# Mutational analysis of a minibinder against an anti-sigma factor antagonist

Target, an anti-sigma factor antagonist from Alphaproteobacteria: MDWTEDARDGAIIAAPNGKIDESSAQDFGTKLEAAVERAAEAAAKLVVDCSGISYMSSRGLRALTLAKRKADGAGVKIMLAAPNGIVREILAISRYDKLFGVTDTVEGALAA

Starting binder, 78 residues: SEEEKKAIEKKVRKLFKIFKDLFKEVKAMPESEKGLKKFLFEAIEPAIEYLLNRAKDKELDEELIKDLEKVLKEVEAQ

In silico complex, binder last:
Amino acid sequence: MDWTEDARDGAIIAAPNGKIDESSAQDFGTKLEAAVERAAEAAAKLVVDCSGISYMSSRGLRALTLAKRKADGAGVKIMLAAPNGIVREILAISRYDKLFGVTDTVEGALAA
Amino acid sequence: SEEEKKAIEKKVRKLFKIFKDLFKEVKAMPESEKGLKKFLFEAIEPAIEYLLNRAKDKELDEELIKDLEKVLKEVEAQ
């Protein structure tokens, strides 16, 4: 799982790429929490660009939940942008789309 | 068609595995994390319920339906 990160328009944009599976979920969680901390320090929102995520395991969902709780405690708004196929379905049926704010595009998340 | 039904069943099985594995992990969490456990059970329950309803509506494999019912009952007991 690759991780790139950018800052623009009052947001930190994190773009994980690949599968979030048993082998990568811990790294995903660690990087998410670090990004929340950076967003808090910058008084910015955190946008997770999900367009490169091809799969999300149970441990990946747990990592998202822990990151959301950390973001709430730090006053950081966290948004999920551009989830595809299976990832979008996972978010919808678990109601995670009500927790994070989910948008079709990164631009939509930036404007929210 | 039977091809569409097979495709739907494959997807339901994939999603079920994800949430069943999550449920197993959450059950193993210590009571010191009870707030996180509660939150995760609240996410799992509607997901399993949705998958069960989808499986029944599409008349998917009977063993899959029984497995979904069993897990939903276990989640509801938490």

The target site is mostly helical. It combines nonpolar residues (Leu61, Ile86, Ile90, Ile93, Leu99) with Tyr55 and Tyr96, a basic stretch (Arg59, Arg62, Arg69) and acidic Glu89. The binder engages it through helices 1 and 2 and their connecting loop.

All structures and binding outcomes here are computed; none comes from a measurement. Each round mutates the binder and is compared with the baseline, the best design so far.

## Round 1: Ala43 to Gly

Computed binding goes up when Ala43 becomes Gly. In helix 2, alanine rests against target Tyr96, whereas glycine only grazes it. Removing the methyl group may let the helix settle closer, since the backbone of binder Leu40 now hydrogen-bonds to that tyrosine. Gly43 is kept.

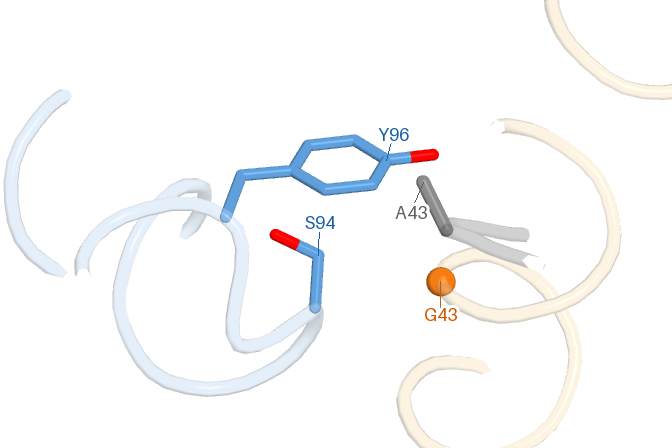
Ala43 to Gly, with the old residue gray, the new one orange, and target Ser94 and Tyr96 blue. These views use one predicted model apiece and draw its polar contacts as dashes; some don't hold up in repeat predictions, and the text doesn't count them.

## Round 2: Glu33 to Met, Gly43 to Ala, Ile44 to Thr

Together, Glu33 to Met, Gly43 to Ala and Ile44 to Thr are expected to reduce affinity sharply. Met33 gives up a salt bridge to target Arg69, Thr44 has no lasting contact, and Ala43 puts the methyl back against target Tyr96. That reversal probably contributes, though its share is unknown. The baseline stands.

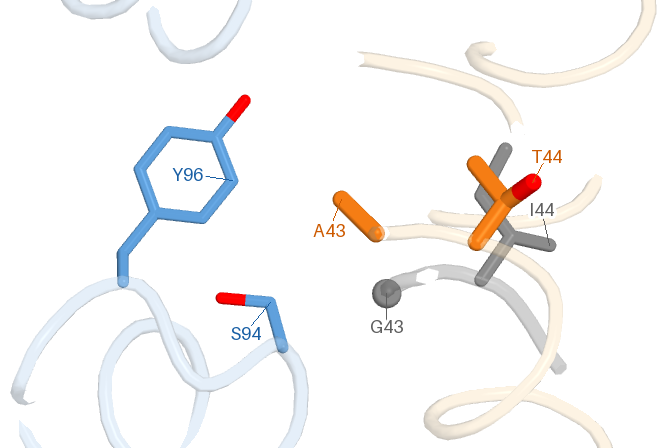
Gly43 to Ala and Ile44 to Thr, with target Ser94 and Tyr96.

## Round 3: Lys11 to Arg, Met29 to Asp, Leu40 to Glu

With Lys11 to Arg, Met29 to Asp and Leu40 to Glu, the design is predicted to bind better. Asp29 in the loop and Glu40 in helix 2 replace nonpolar residues, and both form salt bridges with target Arg62. Arg11 preserves the bridge to target Glu89 and adds contact with target Ile86. Charge pairing plausibly helps, and all three mutations carry forward.

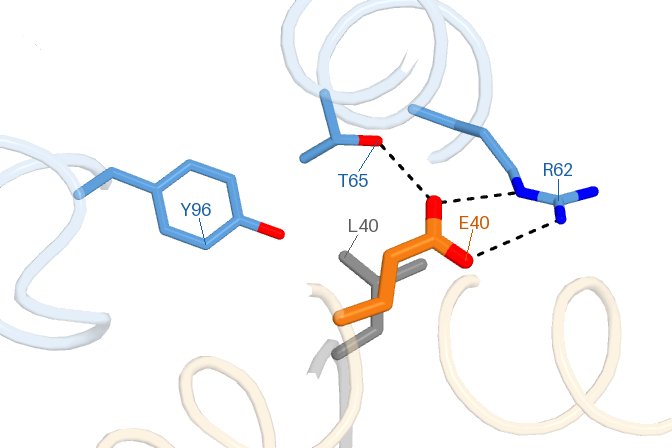
Leu40 to Glu, with target Arg62, Thr65 and Tyr96.

## Round 4: Ile18 to Thr, Glu25 to Arg, Glu40 to Ala

Computed binding goes down steeply with Ile18 to Thr, Glu25 to Arg and Glu40 to Ala. The variant cannot be placed reliably on the target, so only the old contacts offer clues. Ile18 covers target Tyr55 and Ile90, while the glutamates pair with target Arg59 and Arg62. The mutations would shrink that cover, remove both pairings and bring positive charge to a basic surface. None is kept.

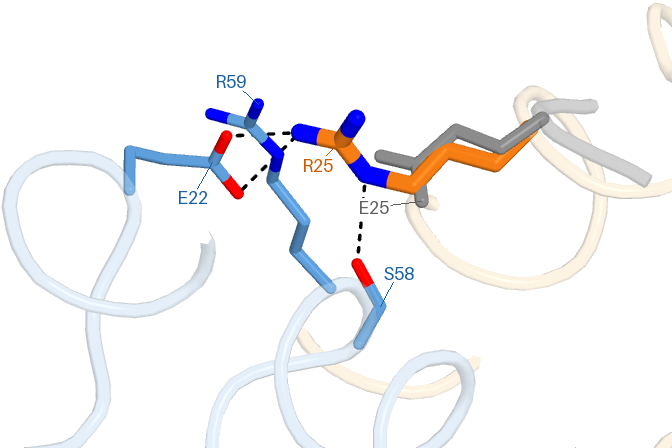
Glu25 to Arg, with target Glu22, Ser58 and Arg59.

## Round 5: Leu36 to Met

Leu36 to Met is expected to reduce affinity. Early in helix 2, methionine keeps leucine's contacts with target Leu66 and Arg69 and adds Thr65, while binder Lys14 loses target Ile86. The local contacts do not explain the decline, and leucine stays.

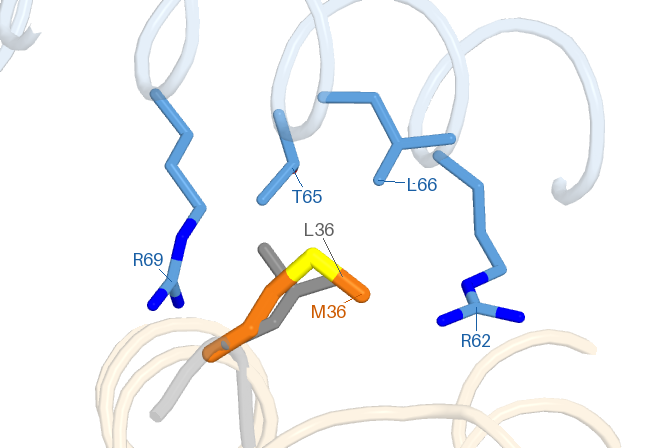
Leu36 to Met, with target Arg62, Thr65, Leu66 and Arg69.

## Round 6: Pro46 to Asn

Pro46 to Asn is expected to enhance affinity. Proline simply leans on target Arg95, while asparagine also hydrogen-bonds to it and to the backbone of target Ile93. These bonds may help, as may relieving helix 2 of a proline, which cannot donate a backbone hydrogen bond. Asn46 joins the baseline.

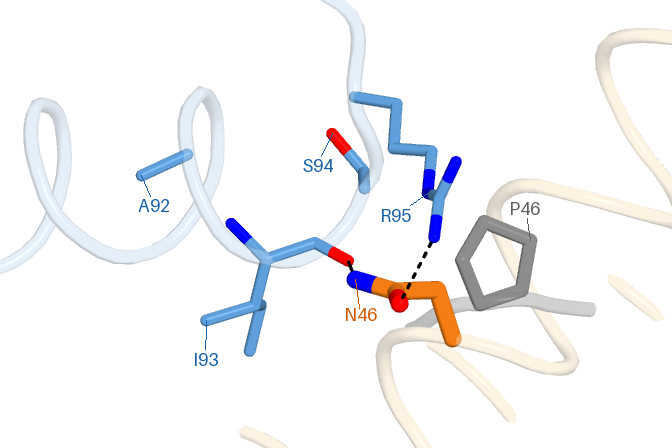
Pro46 to Asn, with target Ile93, Ser94 and Arg95.

## Round 7: Lys14 to Leu, Phe19 to Tyr, Ser32 to Asp

Lys14 to Leu, Phe19 to Tyr and Ser32 to Asp leave computed binding about level. Tyr19 trades contact with target Leu61 for a hydrogen bond to the backbone of target Ile90. Leu14 holds target Tyr55 but loses Ile86, and binder Asp32 finds no stable partner. Gains and losses may cancel, and the set is dropped.

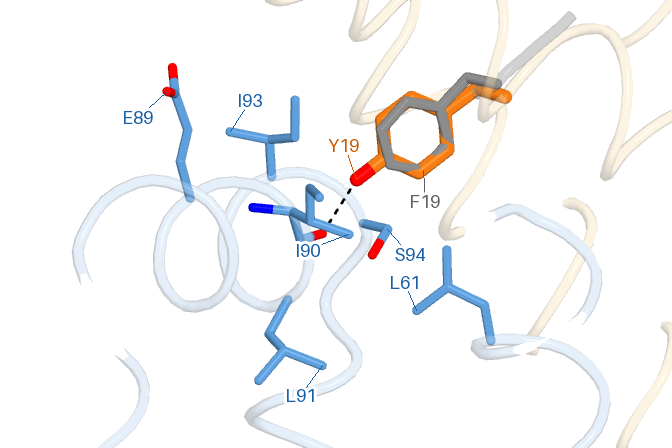
Phe19 to Tyr, with target Leu61, Ile90, Ile93 and Ser94.

## Round 8: Glu62 to Pro

Computed binding hardly changes with Glu62 to Pro. This helix 3 position makes no lasting target contact with either residue, which may explain the tolerance for a helix breaker. Glutamate remains.

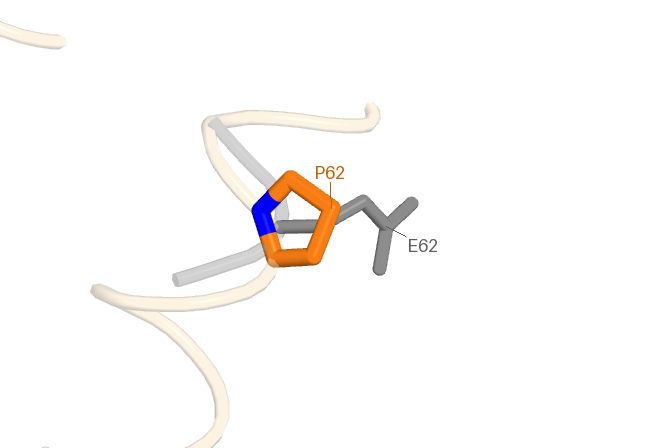
Glu62 to Pro, with no target residue close enough to draw.

## Round 9: Glu40 to Leu

The Glu40 to Leu variant is predicted to bind worse. Leucine still meets target Thr65 and reaches Tyr96, but cannot form the salt bridge to target Arg62. This single mutation suggests that charge pairing is worth more here than extra nonpolar contact. Glu40 stays.

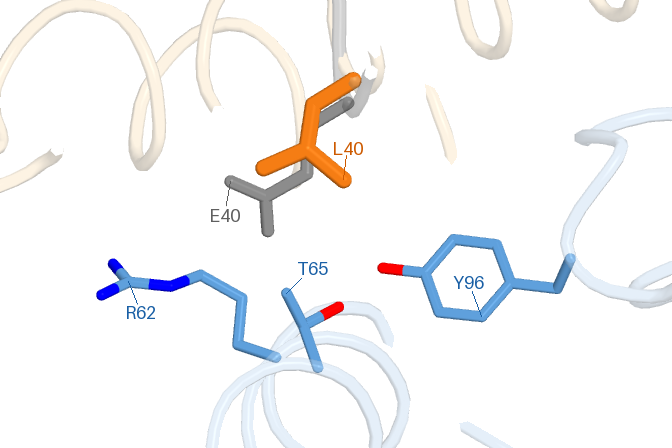
Glu40 to Leu, with target Arg62, Thr65 and Tyr96.

## Round 10: Glu33 to Pro, Leu36 to Val, Phe39 to Met

Computed binding goes up with Glu33 to Pro, Leu36 to Val and Phe39 to Met. Pro33 lies against target Arg69, which glutamate only brushes, and may stiffen the loop. Val36 exchanges target Thr65 for Leu66 and Arg69, while binder Met39 exchanges target Tyr96 for Thr65 and keeps Leu99. The rearrangement apparently outweighs the loss of binder Asn46's earlier hydrogen bonds. All three are kept, with their separate effects unresolved.

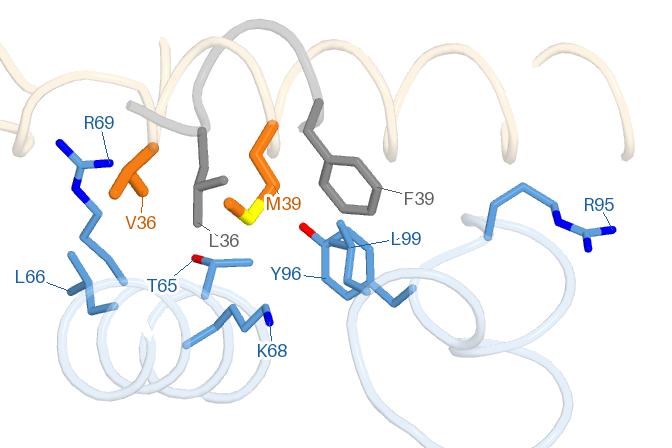
Phe39 to Met and Leu36 to Val, with target Thr65, Leu66, Arg69, Tyr96 and Leu99.

## Round 11: Leu22 to Glu, Lys34 to His, Leu51 to Tyr

A design carrying Leu22 to Glu, Lys34 to His and Leu51 to Tyr is predicted to bind far worse. Binder Glu22 and Tyr51 gain hydrogen bonds to target Tyr96 and Glu89 respectively, while position 34 stays off the interface. One likely cost is stripping water from a carboxylate beside target Leu61, where leucine fits naturally. The baseline holds.

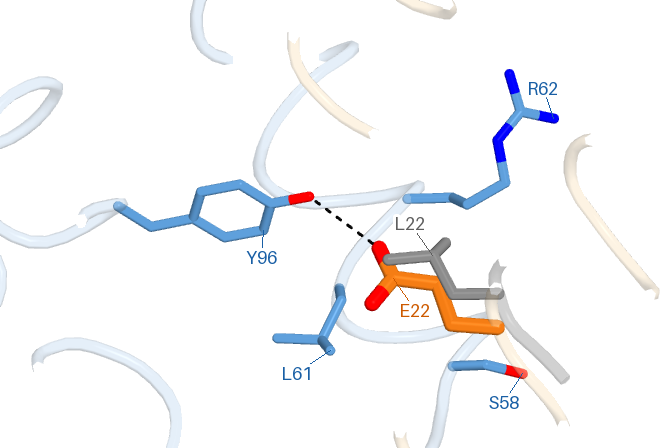
Leu22 to Glu, with target Ser58, Leu61, Arg62 and Tyr96.

## Round 12: Arg11 to Tyr, Lys14 to Arg, Glu25 to Thr

Arg11 to Tyr, Lys14 to Arg and Glu25 to Thr are jointly expected to reduce affinity. Tyr11 offers target Glu89 a hydrogen bond in place of a salt bridge, and Arg14 loses target Tyr55. Short, neutral Thr25 forfeits the bonds to target Ser58 and Arg59. Weaker charge pairing along helix 1 is a plausible cause, and none is adopted.

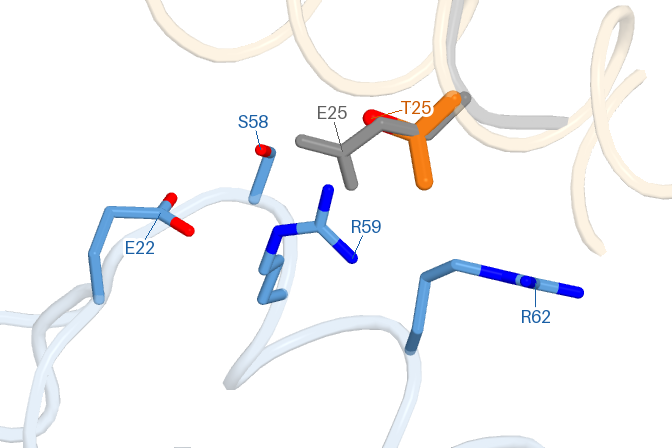
Glu25 to Thr, with target Glu22, Ser58, Arg59 and Arg62.

## Round 13: Leu15 to Ala, Glu40 to Gln, Tyr50 to Phe

With Leu15 to Ala, Glu40 to Gln and Tyr50 to Phe, computed binding goes down. Leu15 spans target Ile86, Glu89 and Ile93, but alanine scarcely reaches the last. Gln40 retains the hydrogen bond to target Thr65 without the bridge to Arg62. Either loss could matter, whereas binder Phe50 still meets target Ile93. The set is discarded.

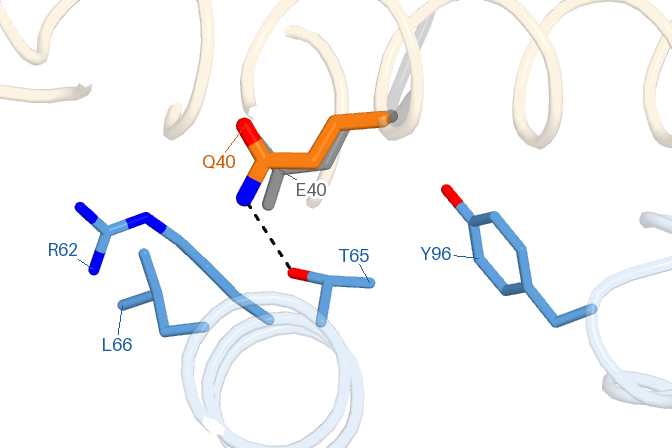
Glu40 to Gln, with target Arg62, Thr65, Leu66 and Tyr96.

## Round 14: Leu22 to Trp, Met39 to Leu, Leu51 to Tyr

The variant with Leu22 to Trp, Met39 to Leu and Leu51 to Tyr is predicted to bind worse. Each position keeps its partners, with Trp22 adding target Tyr96 and Tyr51 bonding to target Glu89. However, binder Arg11, Lys14 and Leu15 each lose contact with part of the site, suggesting that the larger rings displace helix 1. Nothing carries forward.

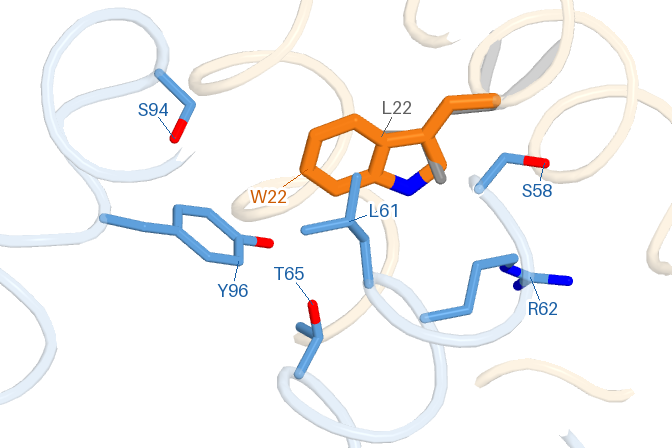
Leu22 to Trp, with target Ser58, Leu61, Arg62 and Tyr96.

## Round 15: Leu22 to Tyr

Leu22 to Tyr leaves predicted affinity essentially unchanged. Tyrosine keeps leucine's contacts with target Ser58, Leu61 and Arg62 and adds a hydrogen bond to target Tyr96. A ring therefore seems to fit, but the extra bond brings no clear benefit. Leu22 stays.

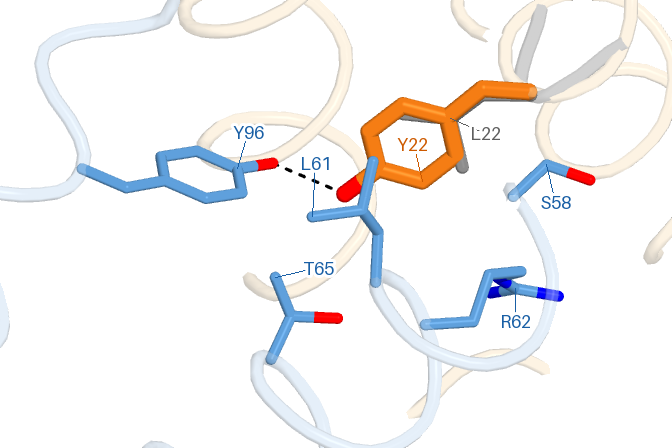
Leu22 to Tyr, with target Ser58, Leu61, Arg62 and Tyr96.

## Round 16: Glu76 to Lys

With Glu76 to Lys, the design is predicted to bind about as well as before. Neither side chain engages the target from helix 3, so the charge reversal probably goes unfelt. It is not retained.

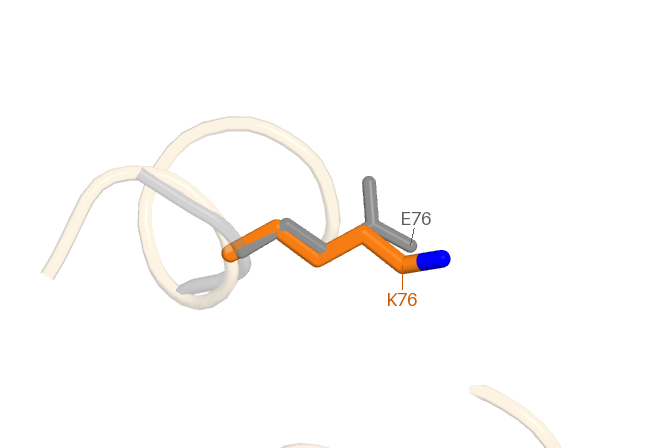
Glu76 to Lys, with no target residue near enough to show.

## Round 17: Arg11 to Met, Lys14 to Met, Asp21 to Tyr

Computed binding goes down after Arg11 to Met, Lys14 to Met and Asp21 to Tyr. Met11 loses arginine's hold on target Gly85, Ile86 and Glu89, and binder Met14 loses target Tyr55. Position 21 only skims target Ser58 either way, so the first two mutations are the likelier causes. The baseline is unchanged.

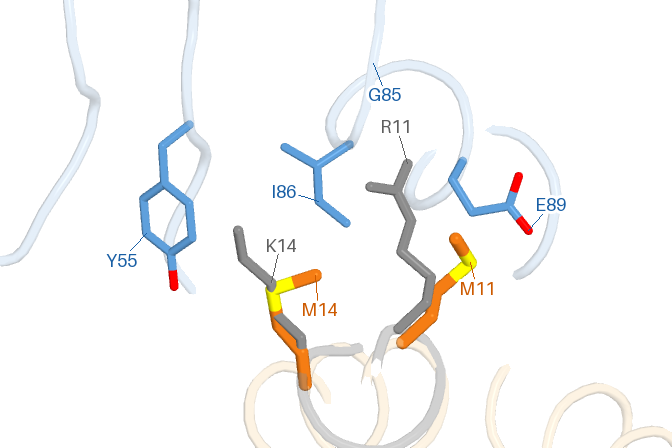
Arg11 to Met and Lys14 to Met, with target Tyr55, Gly85, Ile86 and Glu89.

## Round 18: Glu40 to Leu

Glu40 to Leu, applied to the current baseline, is again expected to reduce affinity. Leucine touches target Arg62 and Thr65 but lacks glutamate's salt bridge and hydrogen bond to them. New bonds from the binder backbone to target Tyr96 apparently fail to compensate, and Glu40 remains.

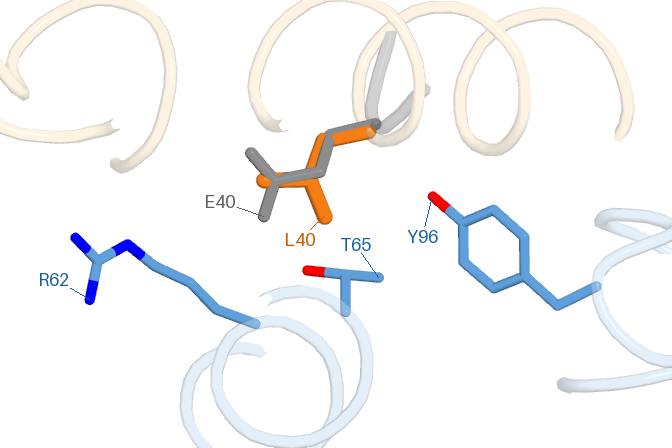
Glu40 to Leu, beside target Arg62, Thr65 and Tyr96.

## Round 19: Glu63 to Gln

Computed binding holds roughly steady with Glu63 to Gln. This helix 3 position has no stable target partner before or after, so its charge seems dispensable. The mutation is not kept.

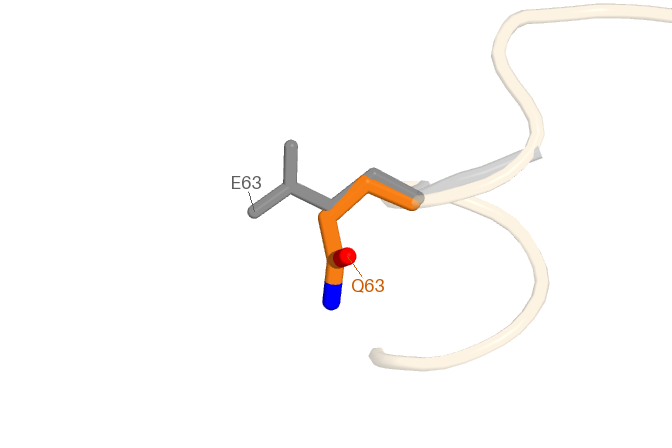
Glu63 to Gln, with no target residue within drawing range.

## The resulting design

The best design is the baseline set in round 10: SEEEKKAIEKRVRKLFKIFKDLFKEVKADPESPKGVKKMEFEGIENAIEYLLNRAKDKELDEELIKDLEKVLKEVEAQ

It carries Lys11 to Arg, Met29 to Asp, Glu33 to Pro, Leu36 to Val, Phe39 to Met, Leu40 to Glu, Ala43 to Gly and Pro46 to Asn. It is predicted to bind far better than the start, with a confidently modelled interface.

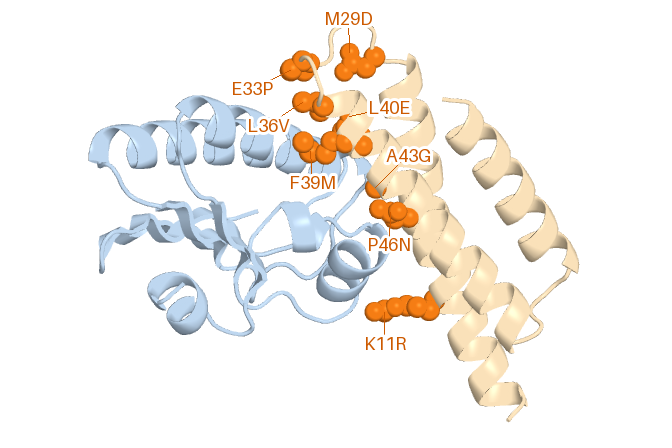
The whole final complex, with the target pale blue, the binder pale orange and side chains that differ from the start as orange spheres.

## What this target wants from a binder

The predictions favor a nonpolar core flanked by complementary charges. Binder Leu15, Ile18, Phe19 and Leu22 cover target Tyr55, Leu61, Ile86, Ile90 and Ile93, and binder Ala47, Tyr50 and Leu51 close around that last isoleucine. Acidic residues suit the basic stretch, with binder Glu25 facing target Arg59, and binder Asp29 and Glu40 facing target Arg62. Binder Arg11 complements target Glu89.

Single mutations give the firmest predictions: glutamate over leucine at binder position 40, glycine over alanine at 43, asparagine over proline at 46, and leucine over methionine at 36. Pro33, Val36 and Met39 are favored as a group.

The predictions argue against removing the salt bridges to target Arg59, Arg62 and Glu89. Combined mutations also caution, less certainly, against shrinking binder positions 15 or 18, placing glutamate or tryptophan at 22, or tyrosine at 51. Extra hydrogen bonds do not reliably raise computed binding, and the helix 3 mutations tried make little difference.